Designing an antibody Fv against a GntR C-terminal domain-containing protein

The target surface in question is a stretch of helices and an adjoining loop near the end of the chain, where charged and polar side chains mix with nonpolar ones. It belongs to a GntR C-terminal domain-containing protein from Nocardioidaceae, and the sequence may represent just one domain.

Target sequence: MTPTRLIDDLNVLHASFVEGVNRAAGDGDLARAVELARQYDLEATRMVAEREGKAHLLPLRTRTAA

Starting Fv: VH: EVQLVESGGGLVKPGGSLRLSCAASGFFFQITTMHWVRQTPEKRLEWVATITSVGGTTYFPDSVKGRFTISRDNAKNSLYLQMNSLRAEDTAVYYCARESYSYSSGGGIGVDVWGQGTTVTVSS VL: DIVMTQTPLSLSVTPGQPASISCKSSQRLVHSNGKNYLNWYLQKPGQSPQLLIYYASNRASGVPDRFSGSGSGTDFTLKISRVEAEDVGVYYCMQSLEYPITFGGGTKVEIK

A model of the two together, with the target as the first chain:
């Protein structure tokens, strides 16, 4: 299977985040919306680090191949 | 309330296959990293798979790598573990688990909520 | 792989007395962000594991303050200041610094 492009996966993550925020806002739960924004940032950071070969710098990290 | 409910366990012969499911509710599954952890009959805990929230980046220990596949269906709030080429040492209770995040602590805090487990027995 | 070693294997405690469980890792669990990626779990009889402590010393929501975690680097301790009947079960430490995620072998705590 061909790996998906980073930007395409980041766009899917962002769309999921927007959906989550819309649900929280619809419920009047602004605290949840803020939490989702910060969770989105952490997940996006992880994705970028993994795709750039920097996962060894993440809190739950892979070992450097060398 | 957060709930994780595993299903699909059973008795299977060595070399066989089995697919486990986990139904999630009470949190935003779509943006949450998920894990499978198993407990052997000797009560030893062993991590078996992780899948990220998007893109399906997956991680496995060497003991199951190449035999197990983890997947998710975000529309159905469901997590799956496909287990192939099963061995006797795969006999365990399989738990679905979510990764939680501490905003004040600035990151993921690891596994916090576990399901009730589903039992897989691999025996002749 | 990071090996997690728990001692003792089992512990029999008089109600109301303290208990102490050790977890040692084969590599340091501190990340450059200063946090030790070490969690403690309790599995009560007939139940799934539940999180007690994360980042070595932070109590999870709803965990009584008689539970405390301490330590850093490779040496970690879970203490129960006054053991109650509801505290019986198997305690596990876990590292989540790097893959593969690994657990200690467990410490069974029971009331004598």
């Amino acid at each position: 299977m061909t790996p998906t492009r980073l930007i395409d996966d980041l766009n899917v993550l962002h769309a999921s985040f927007v959906e989550g925020v819309n649900r929280a806002a619809g419920d009047g739960d602004l605290a949840r919306a803020v939490e989702l924004a910060r969770q989105y940032d952490l997940e996006a950071t992880r994705m970028v680090a993994e795709r750039e070969g920097k996962a060894h710098l993440l809190p739950l990290r892979t070992r450097t191949a060398a | 309330e957060v709930q994780l409910v595993e299903s699909g366990g059973g008795l299977v012969k060595p070399g066989g296959s089995l697919r486990l499911s986990c139904a999630a509710s009470g949190f935003f599954f779509q943006i949450t990293t998920m894990h499978w952890v198993r407990q052997t009959p000797e009560k030893r805990l062993e991590w078996v798979a992780t899948i990220t929230s998007v893109g399906g980046t997956t991680y496995f220990p060497d003991s199951v790598k190449g035999r197990f596949t983890i997947s998710r269906d975000n529309a159905k709030n469901s997590l799956y573990l496909q287990m192939n080429s099963l061995r006797a040492e795969d006999t365990a209770v399989y738990y679905c688990a979510r990764e939680s995040y501490s905003y004040s602590s600035g990151g993921g805090i690891g596994v916090d909520v576990w399901g009730q487990g589903t039992t897989v027995t691999v025996s002749s | 792989d990071i090996v997690m070693t728990q001692t003792p294997l089992s512990l029999s405690v008089t109600p109301g007395q303290p208990a102490s469980i050790s977890c040692k890792s084969s590599q340091r669990l501190v990340h450059s962000n200063g946090k030790n990626y070490l969690n403690w779990y309790l599995q009560k009889p007939g139940q799934s594991p539940q999180l007690l402590i994360y980042y070595a010393s932070n109590r999870a929501s709803g965990v009584p303050d008689r539970f405390s975690g301490s330590g850093s680097g490779t040496d970690f301790t879970l203490k129960i200041s006054r053991v109650e009947a509801e505290d019986v079960g198997v305690y596990y430490c876990m590292q989540s610094l790097e893959y593969p995620i690994t657990f200690g072998g467990g410490t069974k705590v029971e009331i004598k």

All structures and binding outcomes here are computed predictions, and none comes from an assay. Binder residues carry H: for the heavy chain or L: for the light chain, while target residues have no prefix. Numbering runs sequentially along each chain rather than by an antibody scheme. Each mutant is made from, and compared with, the parent sequence, meaning the best design so far.

1. Does H:S53D strengthen the binder's hold on the target? Result: No, predicted binding gets weaker. The edit replaces a small, neutral hydroxyl side chain in CDR-H2 with a negatively charged one. Neither the parent sequence nor the mutant can be placed reliably on the target, so no contacts explain the loss. H:Ser53 stays.

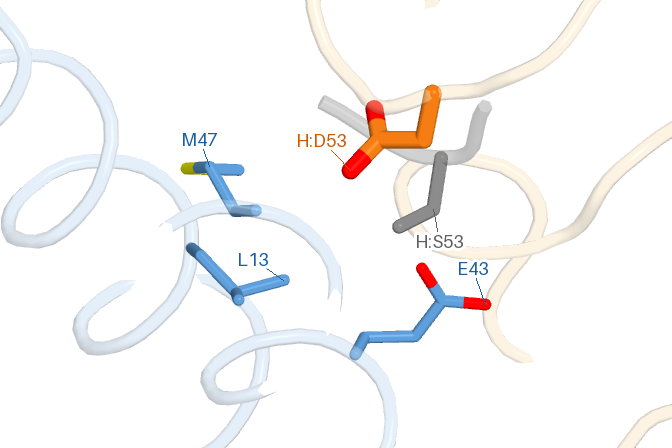
The H:S53D site, with the old side chain in gray, the new one in orange, and target Leu13, Glu43 and Met47 in blue. The close-ups each come from a single predicted structure, whose polar contacts are dashed; only those that persist from model to model count as bonds in the text.

2. What's the binding verdict on L:L97V? Result: Unfavorable, with weaker binding predicted. This CDR-L3 side chain remains nonpolar but becomes shorter and branches closer to the backbone. The binding geometry is uncertain before and after, which leaves the cause open. The edit is dropped.

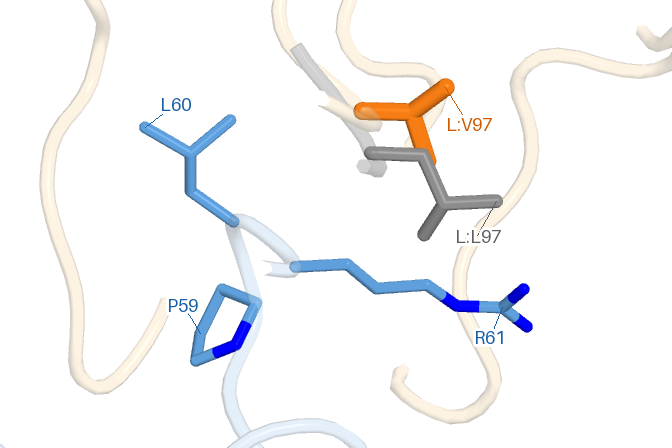
L:L97V shown with target Pro59, Leu60 and Arg61.

3. Would the L:S96F mutant bind less well than the parent sequence? Result: No, it is expected to bind about as well. A large aromatic ring replaces a small polar group in CDR-L3, yet the modelled complex remains unsettled and offers no contacts to compare. L:Ser96 is retained.

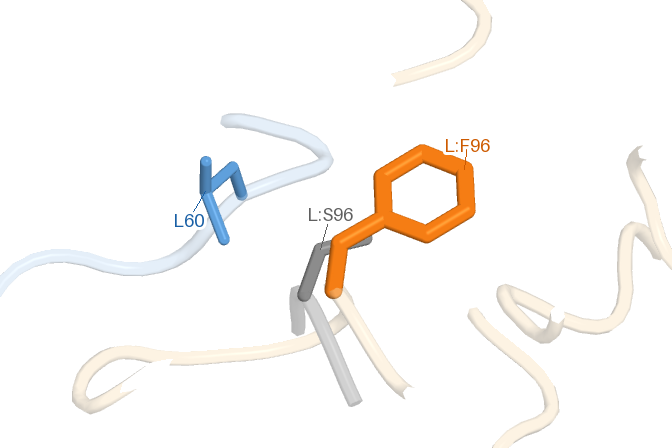
L:S96F shown with target Leu60.

4. Does H:E99F tighten the binder's grip on the target? Result: Yes, it greatly strengthens predicted binding. With glutamate at this CDR-H3 position the Fv has no dependable placement; with phenylalanine it gains one, and the new residue grazes target Leu60. So light a contact hardly explains the gain, and removing a charge that is costly to bury near leucine may matter as much as adding the ring. The edit is carried forward.

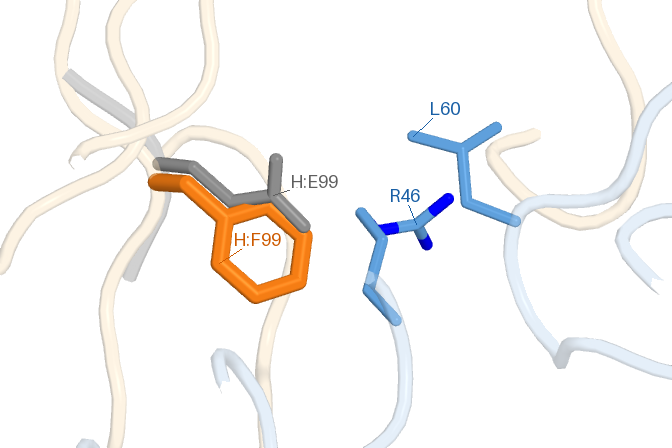
H:E99F shown with target Arg46 and Leu60.

5. What's the verdict on L:L97D? Result: Strongly unfavorable, with much weaker computed binding. In the parent sequence, L:Leu97 rests against target Arg61, and their backbones share a hydrogen bond. Aspartate might look like a natural partner for arginine, but the mutant loses its defined placement. Since valine also fares poorly, this position probably needs nonpolar bulk to lie along the arginine. The parent sequence stands.

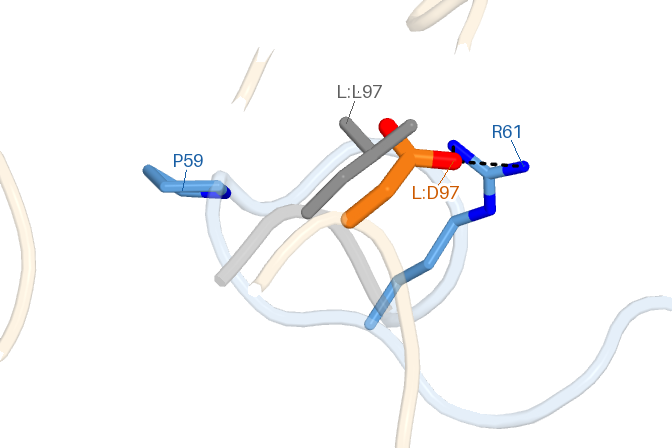
L:L97D shown with target Pro59 and Arg61.

6. Would the L:Y99H mutant bind less well than the parent sequence? Result: Yes, less well, as modelled. L:Tyr99 in CDR-L3 lies against target Leu60 and forms a backbone-to-backbone hydrogen bond with Arg61. Histidine preserves both interactions, so the contacts alone do not explain the decline. Its smaller, more polar ring may fit the leucine less snugly. Tyrosine stays.

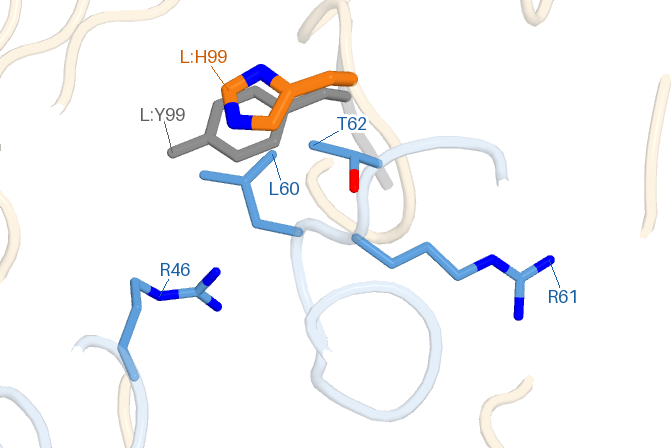
L:Y99H shown with target Arg46, Leu60, Arg61 and Thr62.

7. Does H:T33V strengthen binding to the target? Result: No, predicted binding gets far weaker. H:Thr33 in CDR-H1 hydrogen-bonds to target Glu43 through both its backbone and its side chain. Valine has nearly the same shape but carries a methyl in place of the hydroxyl, and the mutant has no reliable bound arrangement. The likely lesson is that this carboxylate needs a hydrogen-bond donor beside it. Threonine is kept.

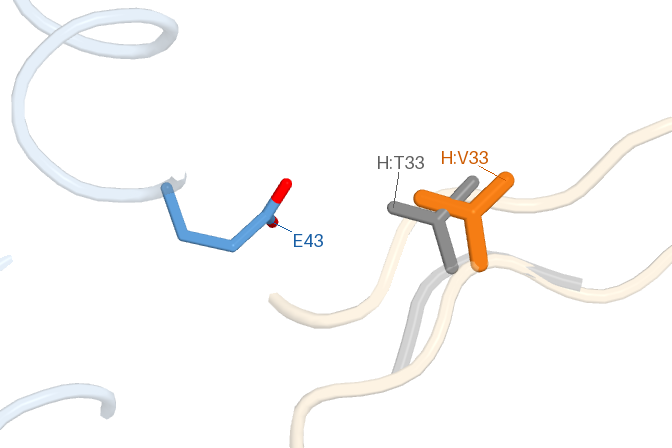
H:T33V shown with target Glu43.

8. What's the binding verdict on L:S96K? Result: Very unfavorable, with a large predicted loss. L:Ser96 only brushes target Pro59 and Leu60, yet with lysine the Fv's position becomes uncertain. A positive charge may be hard to accommodate beside these nonpolar residues. Bulky phenylalanine makes little difference in mutant 3, though that comparison lacks a settled complex and cannot rule out crowding here. Serine remains.

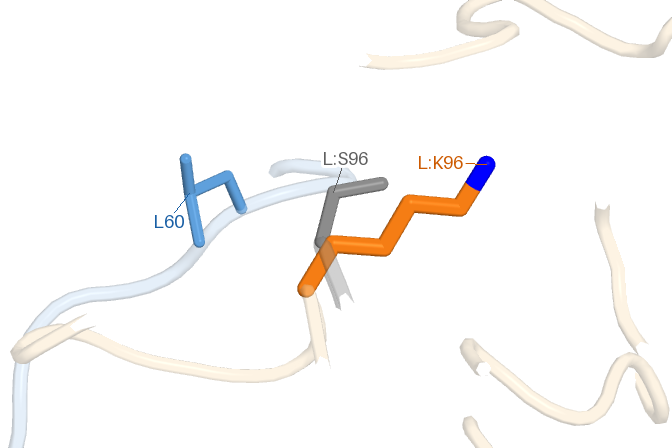
L:S96K shown with target Leu60.

9. Would H:I31N leave the Fv binding less well than the parent sequence? Result: Yes, weaker binding is expected. H:Ile31 in CDR-H1 nestles against target Leu13 and Gln39, and its backbone hydrogen-bonds to Gln39. Asparagine trades these contacts for a hydrogen bond to Ser16. Elsewhere, H:Gln30 also gains a bond to Ser16, while H:Tyr103 loses contact with target Val34. The new polar bonds apparently do not repay the lost packing, and the edit is discarded.

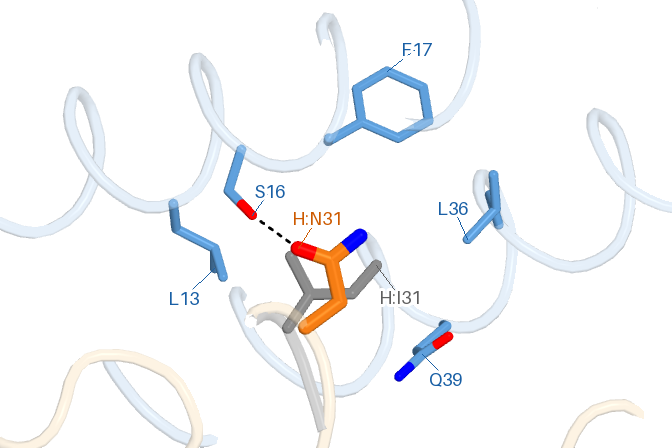
H:I31N shown with target Leu13, Ser16, Phe17, Leu36 and Gln39.

10. Does H:Q30Y improve the binder's hold? Result: No, computed binding weakens. H:Gln30 in CDR-H1 hydrogen-bonds to target Glu19, whereas tyrosine leans on Ser16 instead. H:Tyr103 gains a backbone hydrogen bond to Arg38, but H:Ile31 no longer presses against Gln39. The larger ring may cost a polar contact while also disturbing its neighbor. The parent sequence is unchanged.

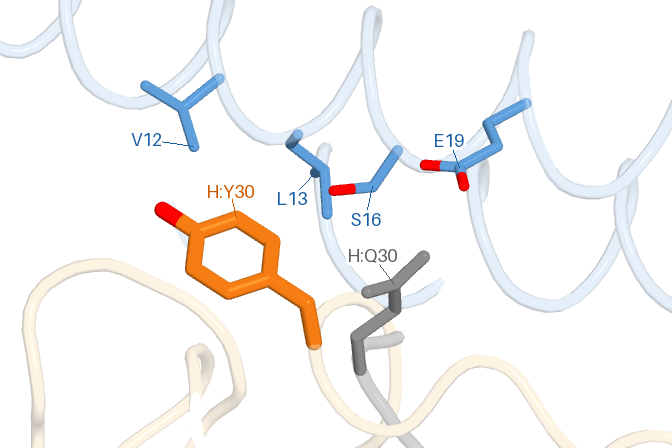
H:Q30Y shown with target Val12, Leu13, Ser16 and Glu19.

11. What's the verdict on L:L97F? Result: Favorable, with stronger binding predicted. Phenylalanine keeps leucine's packing and backbone hydrogen bond with target Arg61, and adds a backbone-to-backbone bond with Leu60. The ring cannot make that bond itself, so it may seat CDR-L3 in a way that aligns the main chains better. A preference for nonpolar bulk also fits the losses with valine and aspartate. The edit joins H:E99F in the parent sequence.

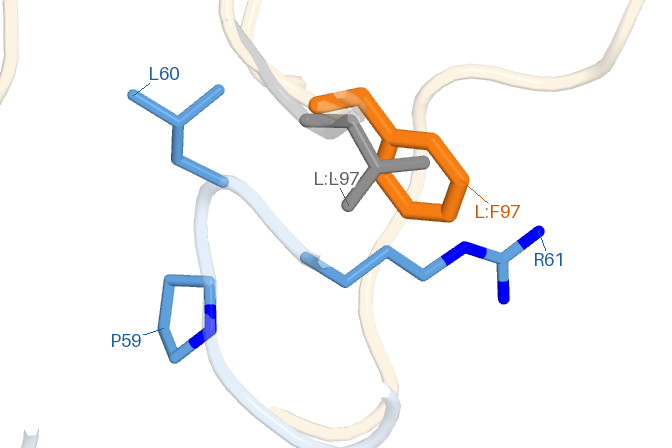
L:L97F shown with target Pro59, Leu60 and Arg61.

12. Would the H:Y101D mutant bind less well than the parent sequence? Result: Yes, far less well, by prediction. H:Tyr101 in CDR-H3 lies along target Arg38. Aspartate instead touches and hydrogen-bonds to Gln39, but brings its negative charge close to that of Glu35. H:Ile31 also loses its backbone bond to Gln39, and H:Tyr59 its packing against Arg46 and Glu50. Repulsion and the missing ring plausibly unsettle the wider heavy-chain interface. Tyrosine is retained.

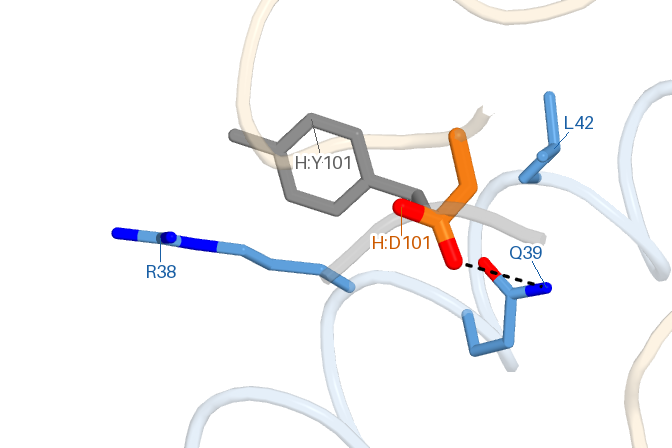
H:Y101D shown with target Arg38, Gln39 and Leu42.

13. Does L:Y99T strengthen the hold on the target? Result: No, modelled binding falls sharply. Tyrosine covers target Leu60 and pairs its backbone with that of Arg61, while the threonine mutant cannot be positioned with confidence. A short, branched side chain probably cannot supply the ring's contact surface, even though it also carries a hydroxyl. The edit is dropped.

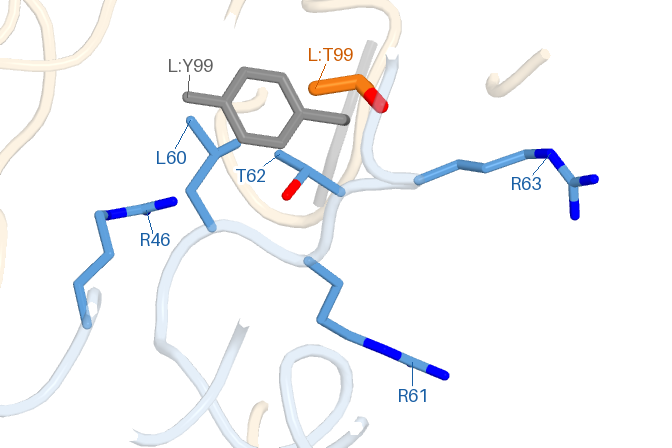
L:Y99T shown with target Arg46, Leu60, Arg61, Thr62 and Arg63.

14. What's the binding verdict on L:Y99W? Result: Strongly unfavorable, with far weaker binding expected. Tyrosine's contacts with target Leu60 and Arg61 give way to an ill-defined complex. Taken with histidine and threonine, this suggests a site matched to tyrosine's size and shape, where tryptophan's fused rings may be too broad. L:Tyr99 stays.

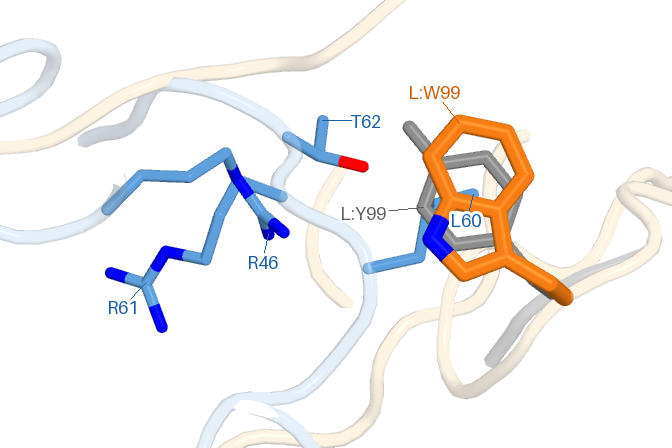
L:Y99W shown with target Arg46, Leu60, Arg61 and Thr62.

15. Would the H:I109Y mutant bind less well than the parent sequence? Result: No, it is predicted to bind better. H:Ile109 in CDR-H3 makes no consistent contact with the target, whereas tyrosine reaches Leu42, Pro59 and Leu60. H:Tyr101 also gains packing against Gln39 and Glu43 and a hydrogen bond to Glu43, while H:Thr33 loses its backbone bond to Glu43 but keeps the side-chain one. The new ring seems to fill a nonpolar space between the target's helix and loop. The edit is kept.

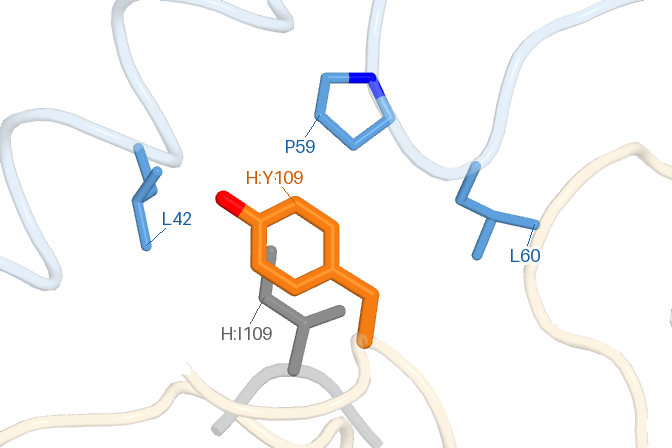
H:I109Y shown with target Leu42, Pro59 and Leu60.

The best design overall is H:E99F/H:I109Y/L:L97F. It is predicted to bind far better than the starting Fv, and its interface is modelled with confidence.

Final Fv: VH: EVQLVESGGGLVKPGGSLRLSCAASGFFFQITTMHWVRQTPEKRLEWVATITSVGGTTYFPDSVKGRFTISRDNAKNSLYLQMNSLRAEDTAVYYCARFSYSYSSGGGYGVDVWGQGTTVTVSS VL: DIVMTQTPLSLSVTPGQPASISCKSSQRLVHSNGKNYLNWYLQKPGQSPQLLIYYASNRASGVPDRFSGSGSGTDFTLKISRVEAEDVGVYYCMQSFEYPITFGGGTKVEIK

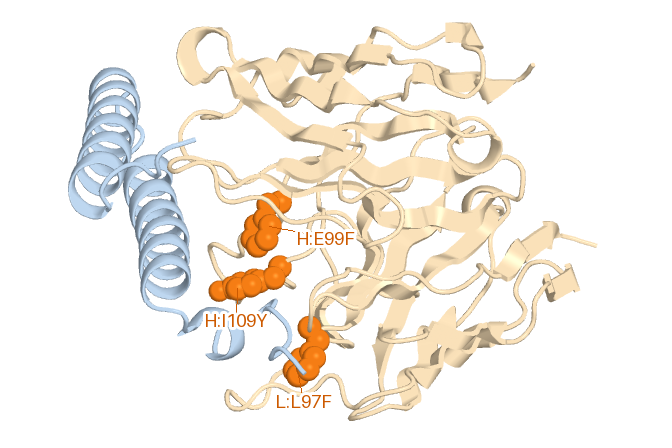
The whole final complex, with the target in pale blue, the binder in pale orange, and side chains that differ from the start as orange spheres.

At the target's loop, the predictions favor aromatic and nonpolar cover combined with backbone pairing. H:Phe99, H:Tyr109, L:Tyr99 and L:Ile101 surround Leu60, while H:Tyr109, L:His31 and L:Tyr37 meet Pro59. L:Phe97 and L:Tyr99 bond to the backbone of Arg61, although the bond from L:Phe97 to Leu60 is not seen in the final model. L:Glu98 and the framework residue L:Asp1 form salt bridges with Arg61 and Arg63 respectively, but no mutant tests their value.

On the helices, the predictions favor neutral hydrogen-bonding groups bordered by nonpolar packing. H:Thr33, H:Ser53 and H:Tyr101 offer hydroxyls to target Glu43, and H:Ile31 covers Leu13 while its backbone bonds to Gln39. Among the untested positions, H:Phe28 and H:Val54 add broad packing, and H:Tyr59 hydrogen-bonds to Arg46 and Glu50.

The predictions argue against acidic side chains at H:53, H:99, H:101 and L:97, and against lysine at L:96. They also disfavor removing the hydroxyl of H:Thr33, making H:Ile31 polar, swapping H:Gln30 for tyrosine, or shrinking L:97. Aromatic rings are favored at H:99, H:109 and L:97, but a larger ring is no general remedy: at L:99, tyrosine is preferred over both the smaller and the larger replacements tried.